Researcher: This largely helical site mixes greasy side chains with charged ones, so a binder must cover the former without burying the latter unpaired. The target is a Myxococcota toxin of the RelE/ParE family, from a type II toxin-antitoxin system, and the binder is a nanobody.

Target sequence: MKRTLRVLPDAEAELQSAAMWYEEKRRGLGIEFVAVVDRAFQSVLENPEACPVWRPDRPYRKRLLKRFPYVVFFSVDAATVEIVAVAHAKRRPGYWLDRRR

Starting nanobody: QVQLQESGGGLVQPGGSLRLSCIASGRTSSINFMGWFRQVPGKERTFVSGIGLLFNTTYYVNSVKGRFTISRDRAKNTVYLQMNSLKPEDTAVYYCAALQLRSLATYWGQGTQVTVSS

Structure prediction before any mutation:
């Protein structure tokens, strides 16, 4: 049975803010960013276990984006892949940890 | 090669609504993103809203968030832009666009006029 993908509101907001920032830098670049994130979400949903664990003691995995300095952080269980962050690579590690519960 | 056909533009009073449609045909399997740009005479075309075609990831510029909703019908290769609470500043020619990431090719429709005035 396939898992569902859920994107937390804060992760969606991060995606939107990043896309706007890139679009202001060059027309069409924000569009490219969203398309790359969209492909990353599909890849994570199809094979979440192929993505590296973020830290040994935490139930989160990471997926680096192609072409952009961003990382998708997510958790996975039997039913759901949950996107908790679309984070710029230079942000403080784990700043998103309090988004769940 | 991808062809895009817009429809749904028109004249509407402030506060009104319009729904734009964009039908894609041709080699559509290689398209990663579809969306809408708008252009006011004498200014460059600017992004409005778009949707990623693998997971329906959406994006809106701030000036339209909460008023515009993008969606798609995968079976019909069609993307919709529901435009509510329209303002005179939304007056523009609206263009459908499709992006193929591998080549960075962008395909454009012919445009549809949206006019918001009393």
């Amino acid at each position: 049975m396939k898992r569902t993908l859920r994107v937390l509101p804060d992760a969606e907001a991060e995606l939107q803010s990043a896309a706007m920032w890139y679009e202001e830098k060059r027309r069409g670049l924000g569009i490219e960013f969203v398309a790359v994130v969209d492909r990353a979400f599909q890849s994570v949903l199809e094979n979440p276990e192929a993505c590296p664990v973020w830290r040994p003691d935490r139930p989160y995995r990471k997926r680096l984006l192609k072409r952009f300095p961003y990382v998708v952080f997510f958790s996975v269980d039997a039913a759901t892949v949950e996107i908790v962050a679309v984070a710029h690579a230079k942000r403080r590690p784990g700043y998103w940890l309090d988004r769940r519960r | 090669q991808v062809q895009l056909q817009e429809s749904g533009g028109g004249l509407v009073q402030p506060g009104g609504s319009l729904r734009l449609s964009c039908i894609a045909s041709g080699r559509t399997s290689s398209i990663n993103f579809m969306g809408w740009f708008r252009q006011v005479p004498g200014k460059e075309r600017t992004f409005v809203s778009g949707i990623g075609l693998l997971f329906n990831t959406t994006y809106y510029v701030n000036s339209v968030k909460g008023r515009f909703t993008i969606s798609r019908d995968r079976a019909k290769n069609t993307v919709y832009l529901q435009m509510n609470s329209l303002k005179p500043e939304d007056t523009a020619v609206y263009y459908c666009a499709a992006l193929q990431l591998r080549s960075l090719a962008t395909y454009w429709g012919q445009g549809t006029q949206v006019t918001v005035s009393s």

Modeller: Every structure and change in binding here is predicted; none is measured. Numbering runs sequentially along each chain, not by an antibody scheme. All swaps are in the nanobody, and each mutant is compared with the running best, initially the starting sequence.

Researcher: What about L53F? That CDR2 leucine only grazes target D38.

Modeller: The predicted effect is negative. The mutant has no reliable pose, so its contacts cannot explain why.

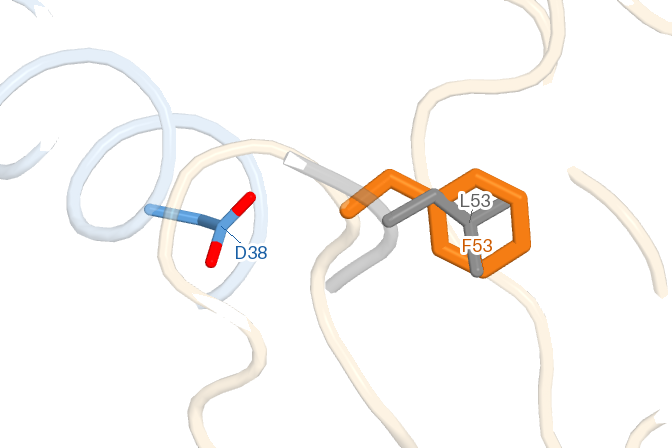
L53F near target D38, overlaid on the earlier pose, with the old side chain gray, the new one orange and target residues blue. Throughout, dashed lines are the polar contacts of just the one model drawn; the text goes by what most predictions agree on, which may be fewer bonds.

Researcher: Take N32L, F33Y and L54S. In CDR1, N32 brushes target A35 and R39, and F33 rests on I31 and V34. In CDR2, L54 lies against target R39, its backbone hydrogen-bonded to D38.

Modeller: The modelled interface deteriorates. With an uncertain pose and combined swaps, no single cause emerges.

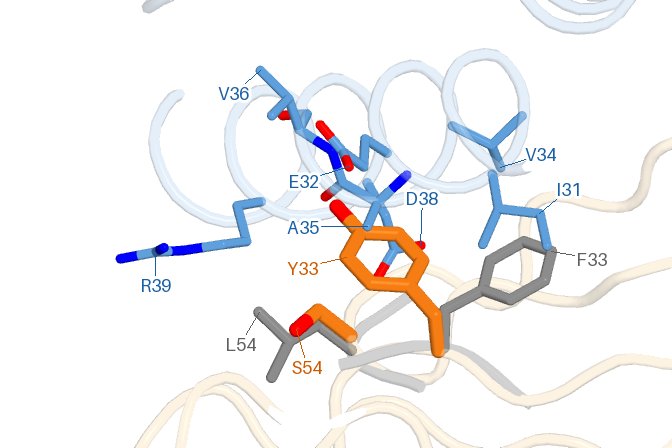
F33Y and L54S overlaid on the earlier pose, near target I31, V34, D38 and R39.

Researcher: And R102D, where the CDR3 arginine has no lasting contact?

Modeller: The modelled interface improves greatly. D102 forms a salt bridge with target R39, although binder L101 leaves target E32. Turning a like charge into an opposite one probably explains the gain. This becomes the running best.

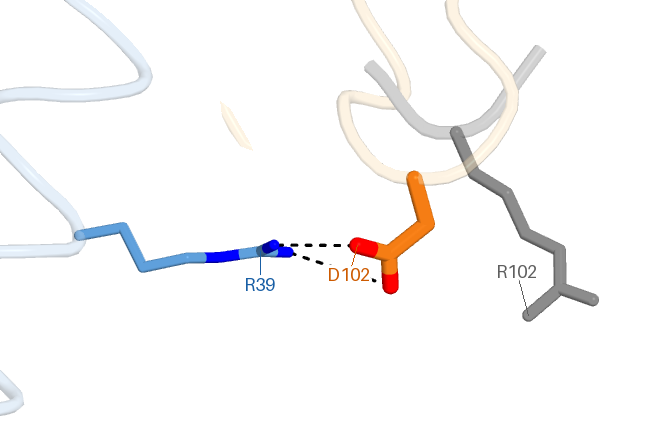
R102D with target R39.

Researcher: Now L54T, F55Y and L99S. L54 contacts target D38, R39 and Q42. F55 covers target L5, F41, Q42 and L45, with a backbone bond to D38. L99, in CDR3, meets target I31 and E32.

Modeller: This is expected to be a much weaker binder, and it cannot be placed with confidence. Each swap adds a hydroxyl where hydrocarbon packed, which may be costly.

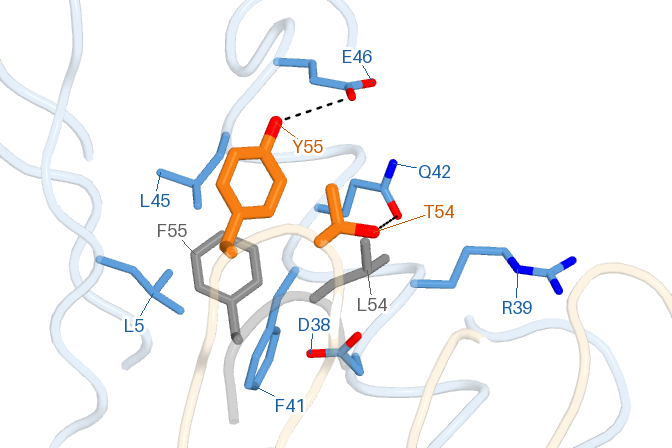
F55Y and L54T near target L5, D38, F41, Q42 and L45.

Researcher: What does Y59G do? This CDR2 tyrosine spans target Q16, A19, M20 and V34, and hydrogen-bonds to the M20 backbone.

Modeller: The predicted effect is strongly negative, with no dependable pose. Glycine presumably leaves bare the broad surface that the ring covered across the helices.

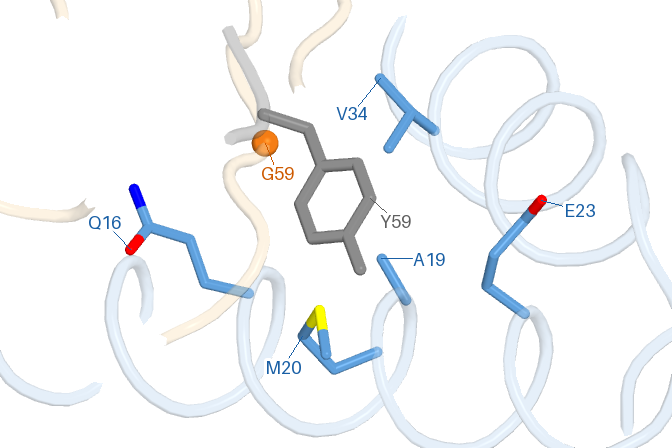
Y59G with target Q16, A19, M20 and V34.

Researcher: Consider F55L, T57Y and L101K. F55 covers the patch around target F41. T57 touches target L15 and V34 and hydrogen-bonds to D38, while L101 lies on target A35, V36 and R39.

Modeller: The modelled interface deteriorates sharply. L55 keeps only target F41 and Q42, Y57 shifts to target V7, and K101 hardly reaches target R39. Binder L54 also loses its bond to target D38. Reduced packing and a lysine near an arginine may both contribute.

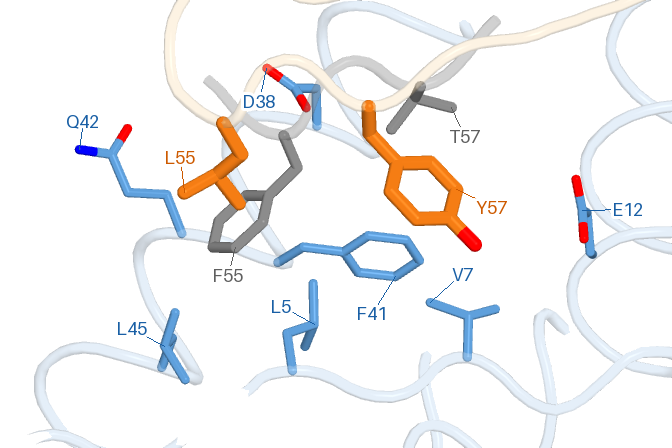
F55L and T57Y near target L5, V7, D38 and F41.

Researcher: How does F33W fare, enlarging the ring on target I31 and V34?

Modeller: It is expected to be a weaker binder. Tryptophan has the same partners, while binder T57 stops packing against target D38. The extra bulk may disturb neighbours without adding useful contact.

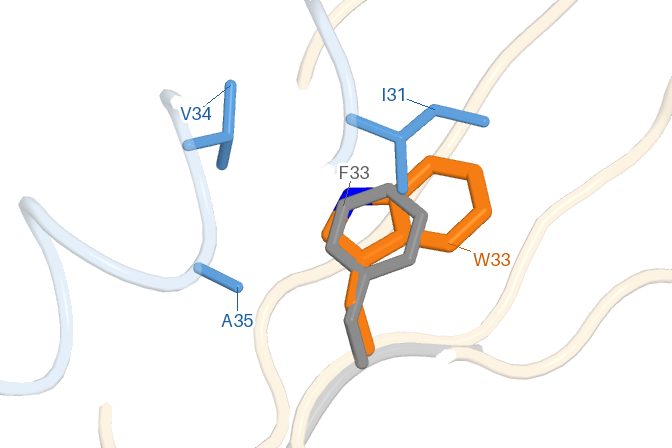
F33W with target I31, V34 and A35.

Researcher: And G52A, at a CDR2 glycine that just skims target D38?

Modeller: The predicted effect is strongly positive. A52 packs against target D38, binder F47 gains target M20, and binder Y59 gains target L15, although binder T57 loses its bond and packing with D38. The methyl probably fills a small gap and may steady the loop. The running best now carries R102D and G52A.

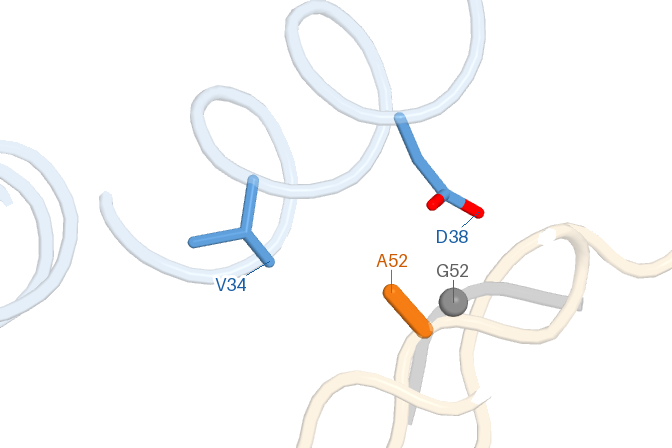
G52A with target V34 and D38.

Researcher: What about F55T, replacing the ring on target L5, F41, Q42 and L45?

Modeller: The modelled interface deteriorates. T55 keeps target L5 and the backbone bond to D38, and adds packing and another hydrogen bond there. It gives up target F41, Q42 and L45, apparently too high a price in this setting.

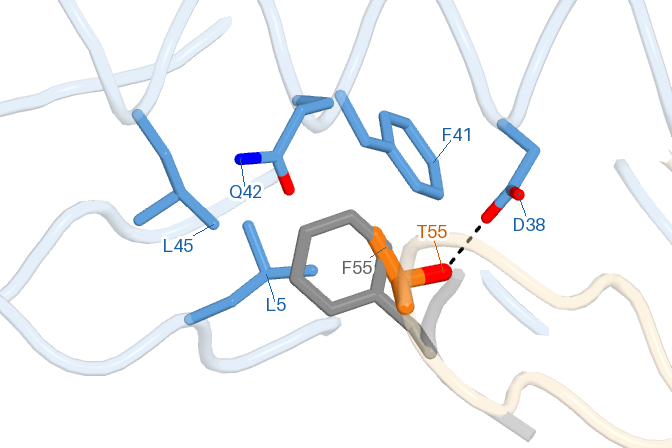
F55T with target L5, D38, F41, Q42 and L45.

Researcher: Suppose F55T comes with L54F and T57I. F55 has those same partners, L54 contacts target D38, R39 and Q42, and T57 now only brushes target E12, Q16 and D38.

Modeller: This mutant is expected to be a stronger binder. F54 covers target Q42 and L45, and both F54 and T55 hydrogen-bond to target D38. T55 also meets target F41, while I57 makes only glancing contacts. The new ring may replace packing that F55T alone loses, though neither L54F nor T57I is isolated. All three join the running best.

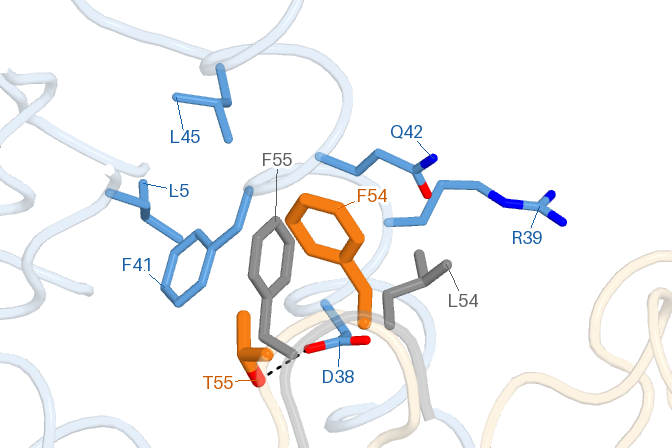
F55T and L54F with target D38, F41, Q42 and L45.

Researcher: Take N32D, N56D and L99V. N32 grazes target A35, D38 and R39, N56 in CDR2 has no steady partner, and L99 sits on target I31 and E32.

Modeller: The predicted effect is neutral, so the running best stands. D32 forms a salt bridge with target R39, D56 remains unengaged, and V99 packs on target I31 and A35. Binder L104 loses target R67. Gains and losses may cancel.

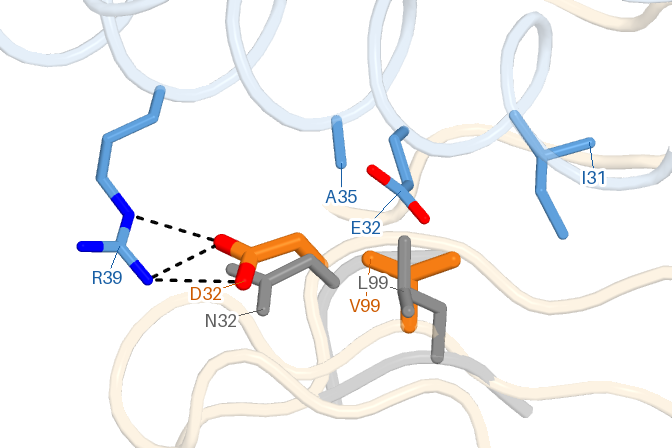
L99V and N32D with target I31, E32, A35 and R39.

Researcher: What of A52N, F54I and L101G? A52 presses on target D38, F54 bonds to it and covers Q42 and L45, and L101 covers target A35, V36 and R39.

Modeller: The modelled interface deteriorates. N52 and I54 make only faint contact, and G101 trades packing for a backbone bond to target R39. Framework residue F37 also leaves target R27 and I31. The widespread loss of packing is a likely cause.

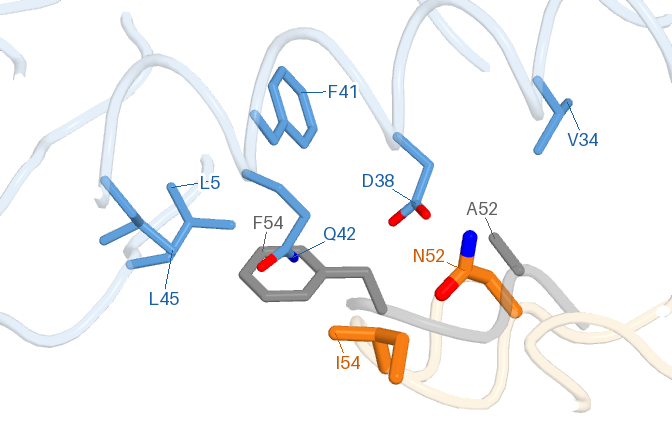
F54I and A52N near target V34, D38, Q42 and L45.

Researcher: And L99A alone, shortening the side chain on target I31 and E32?

Modeller: A much weaker binder is expected. A99 only skims target I31 and A35. Valine still packed here in the earlier combination, so alanine is probably too short.

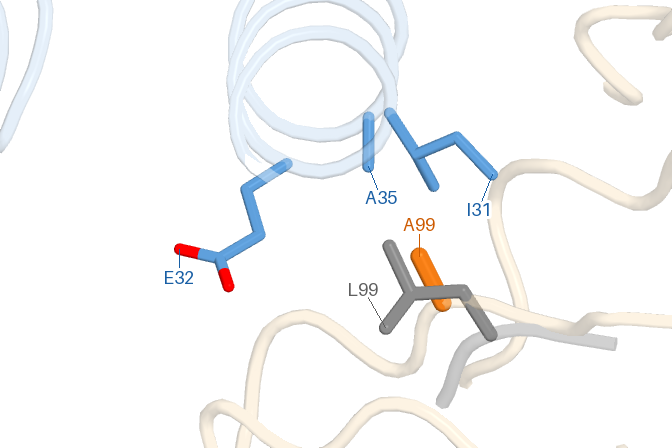
L99A with target I31, E32 and A35.

Researcher: How about I57T, L101P and L104I? I57 brushes target residues including V7, L15 and F41. L101 lies on target A35, V36 and R39, and L104, in CDR3, on target R67.

Modeller: The predicted effect is negative. P101 and I104 keep those partners, and T57 touches only lightly. Binder N32 gains a bond to target D38, but framework F37 loses target R27 and I31, and framework F47 loses target E23. The nanobody may sit differently, though no one swap can be blamed.

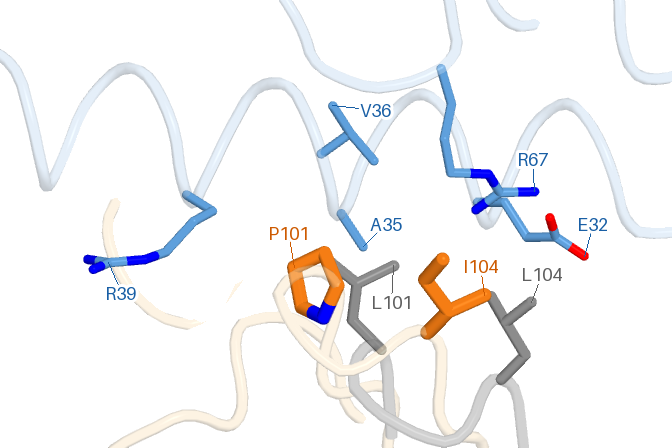
L101P and L104I with target A35, V36, R39 and R67.

Researcher: Consider L53M, Y59S and L101P. L53 grazes target D38, Y59 now covers target L15, Q16, A19 and V34, and L101 has the same partners as before.

Modeller: The modelled interface deteriorates. M53 and P101 preserve their contacts, while S59 replaces broad packing with a hydrogen bond to target Q16. Losing the ring is a plausible cause, consistent with Y59G.

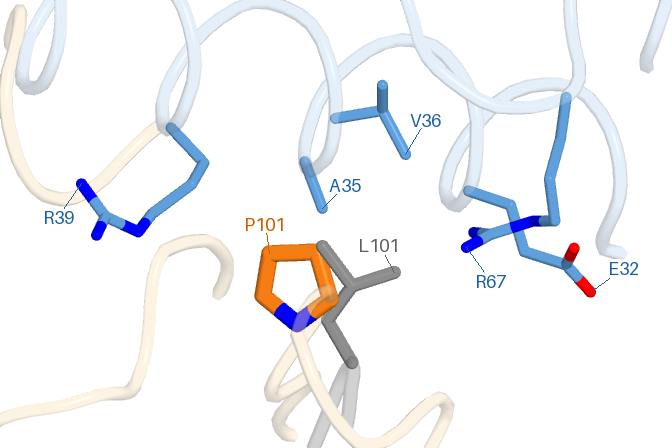
L101P with target A35, V36 and R39.

Researcher: What does L99S do by itself, against target I31 and E32?

Modeller: Its predicted effect is strongly negative. S99 scarcely reaches target I31, and binder A52 and T55 lose packing and hydrogen bonds, respectively, with target D38. As with alanine, too little hydrocarbon seems to remain, perhaps loosening CDR2 as well.

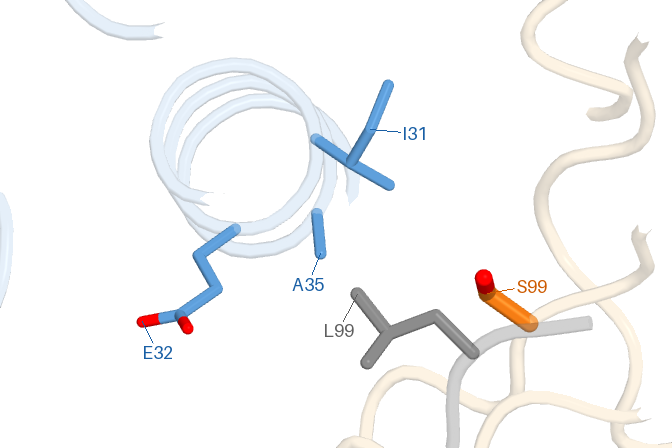
L99S with target I31, E32 and A35.

Researcher: And F54W, at the ring covering target Q42 and L45?

Modeller: The modelled interface is essentially unchanged, as is the running best. W54 keeps that packing and the backbone bond to target D38, suggesting room for a larger ring but no reward.

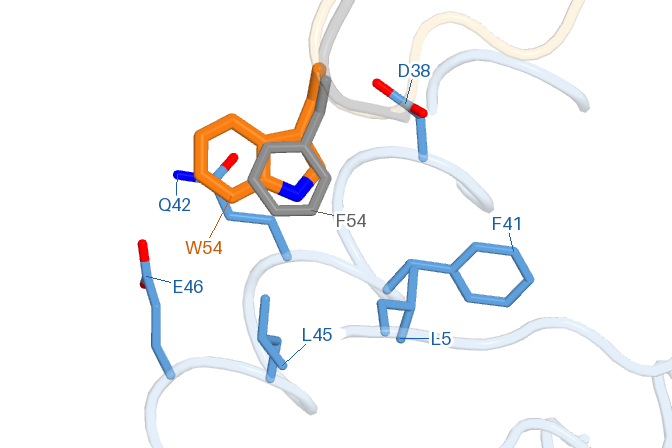
F54W with target D38, Q42 and L45.

Researcher: What about F33V, a smaller residue on target I31 and V34?

Modeller: It is expected to bind about as well, and is not carried forward. V33 keeps both partners and adds target A35, while binder F37 loses target I31. An aromatic ring seems unnecessary at 33.

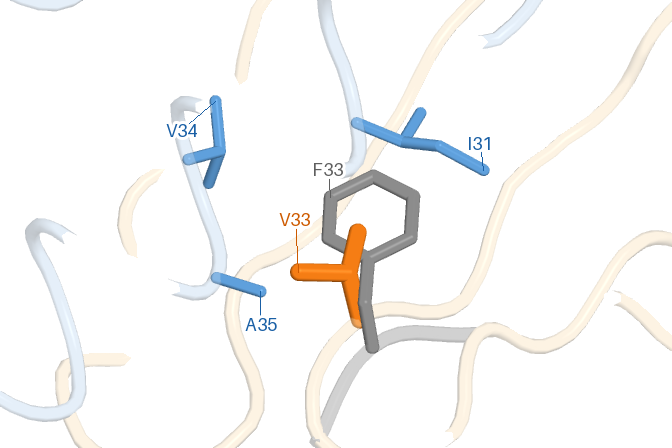
F33V with target I31, V34 and A35.

Researcher: Take F33L, L101M and L104Y. F33 contacts target I31 and V34, L101 target A35, V36 and R39, and L104 target R67.

Modeller: The predicted effect is negative. L33 keeps its partners, but M101 moves to target Q42 and Y104 to target A35. Binder A52 loses its packing on target D38, and T55 its backbone bond there. A shifted CDR3 may be responsible.

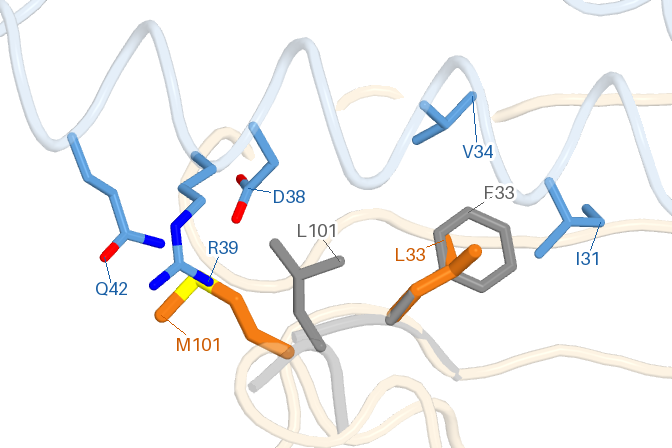
L101M and F33L near target I31, V34 and Q42, with the old binder overlaid on the new pose.

Researcher: Which design is best overall?

Modeller: The one carrying G52A, L54F, F55T, T57I and R102D. Its modelled interface is confident, and it is expected to be a much stronger binder than the start.

Final nanobody: QVQLQESGGGLVQPGGSLRLSCIASGRTSSINFMGWFRQVPGKERTFVSGIALFTNITYYVNSVKGRFTISRDRAKNTVYLQMNSLKPEDTAVYYCAALQLDSLATYWGQGTQVTVSS

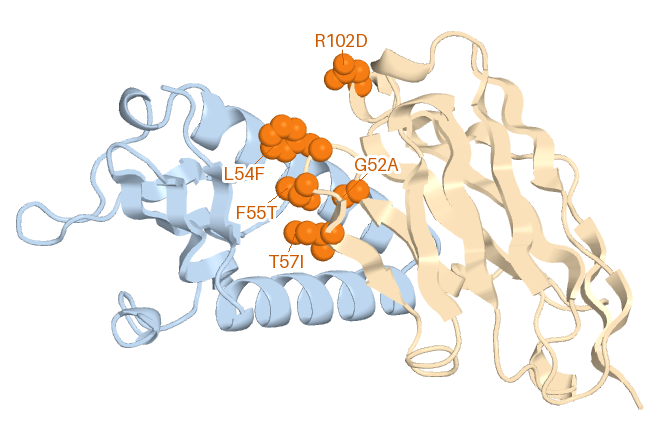
The whole final complex, with the target pale blue, the binder pale orange and side chains that differ from the start as orange spheres.

Researcher: So what does this target want from a binder?

Modeller: The predictions favor an acid at binder position 102 to pair with target R39, and alanine at 52 against target D38. That aspartate also takes hydrogen bonds from binder 54 and 55. They favor a ring over target Q42 and L45, from phenylalanine at 55, or from phenylalanine or tryptophan at 54 alongside T55 and I57.

They also favor tyrosine at binder 59 across the helices, and leucine, or possibly valine, at 99 on target I31. Phenylalanine or valine suits 33. Framework F37 and F47 and CDR3 L101 and L104 complete the packing, though their individual importance is untested.

The predictions argue against tiny residues at 59 or 99, tryptophan at 33, phenylalanine at 53 and arginine at 102. Avoid giving up broad packing merely to gain a hydrogen bond.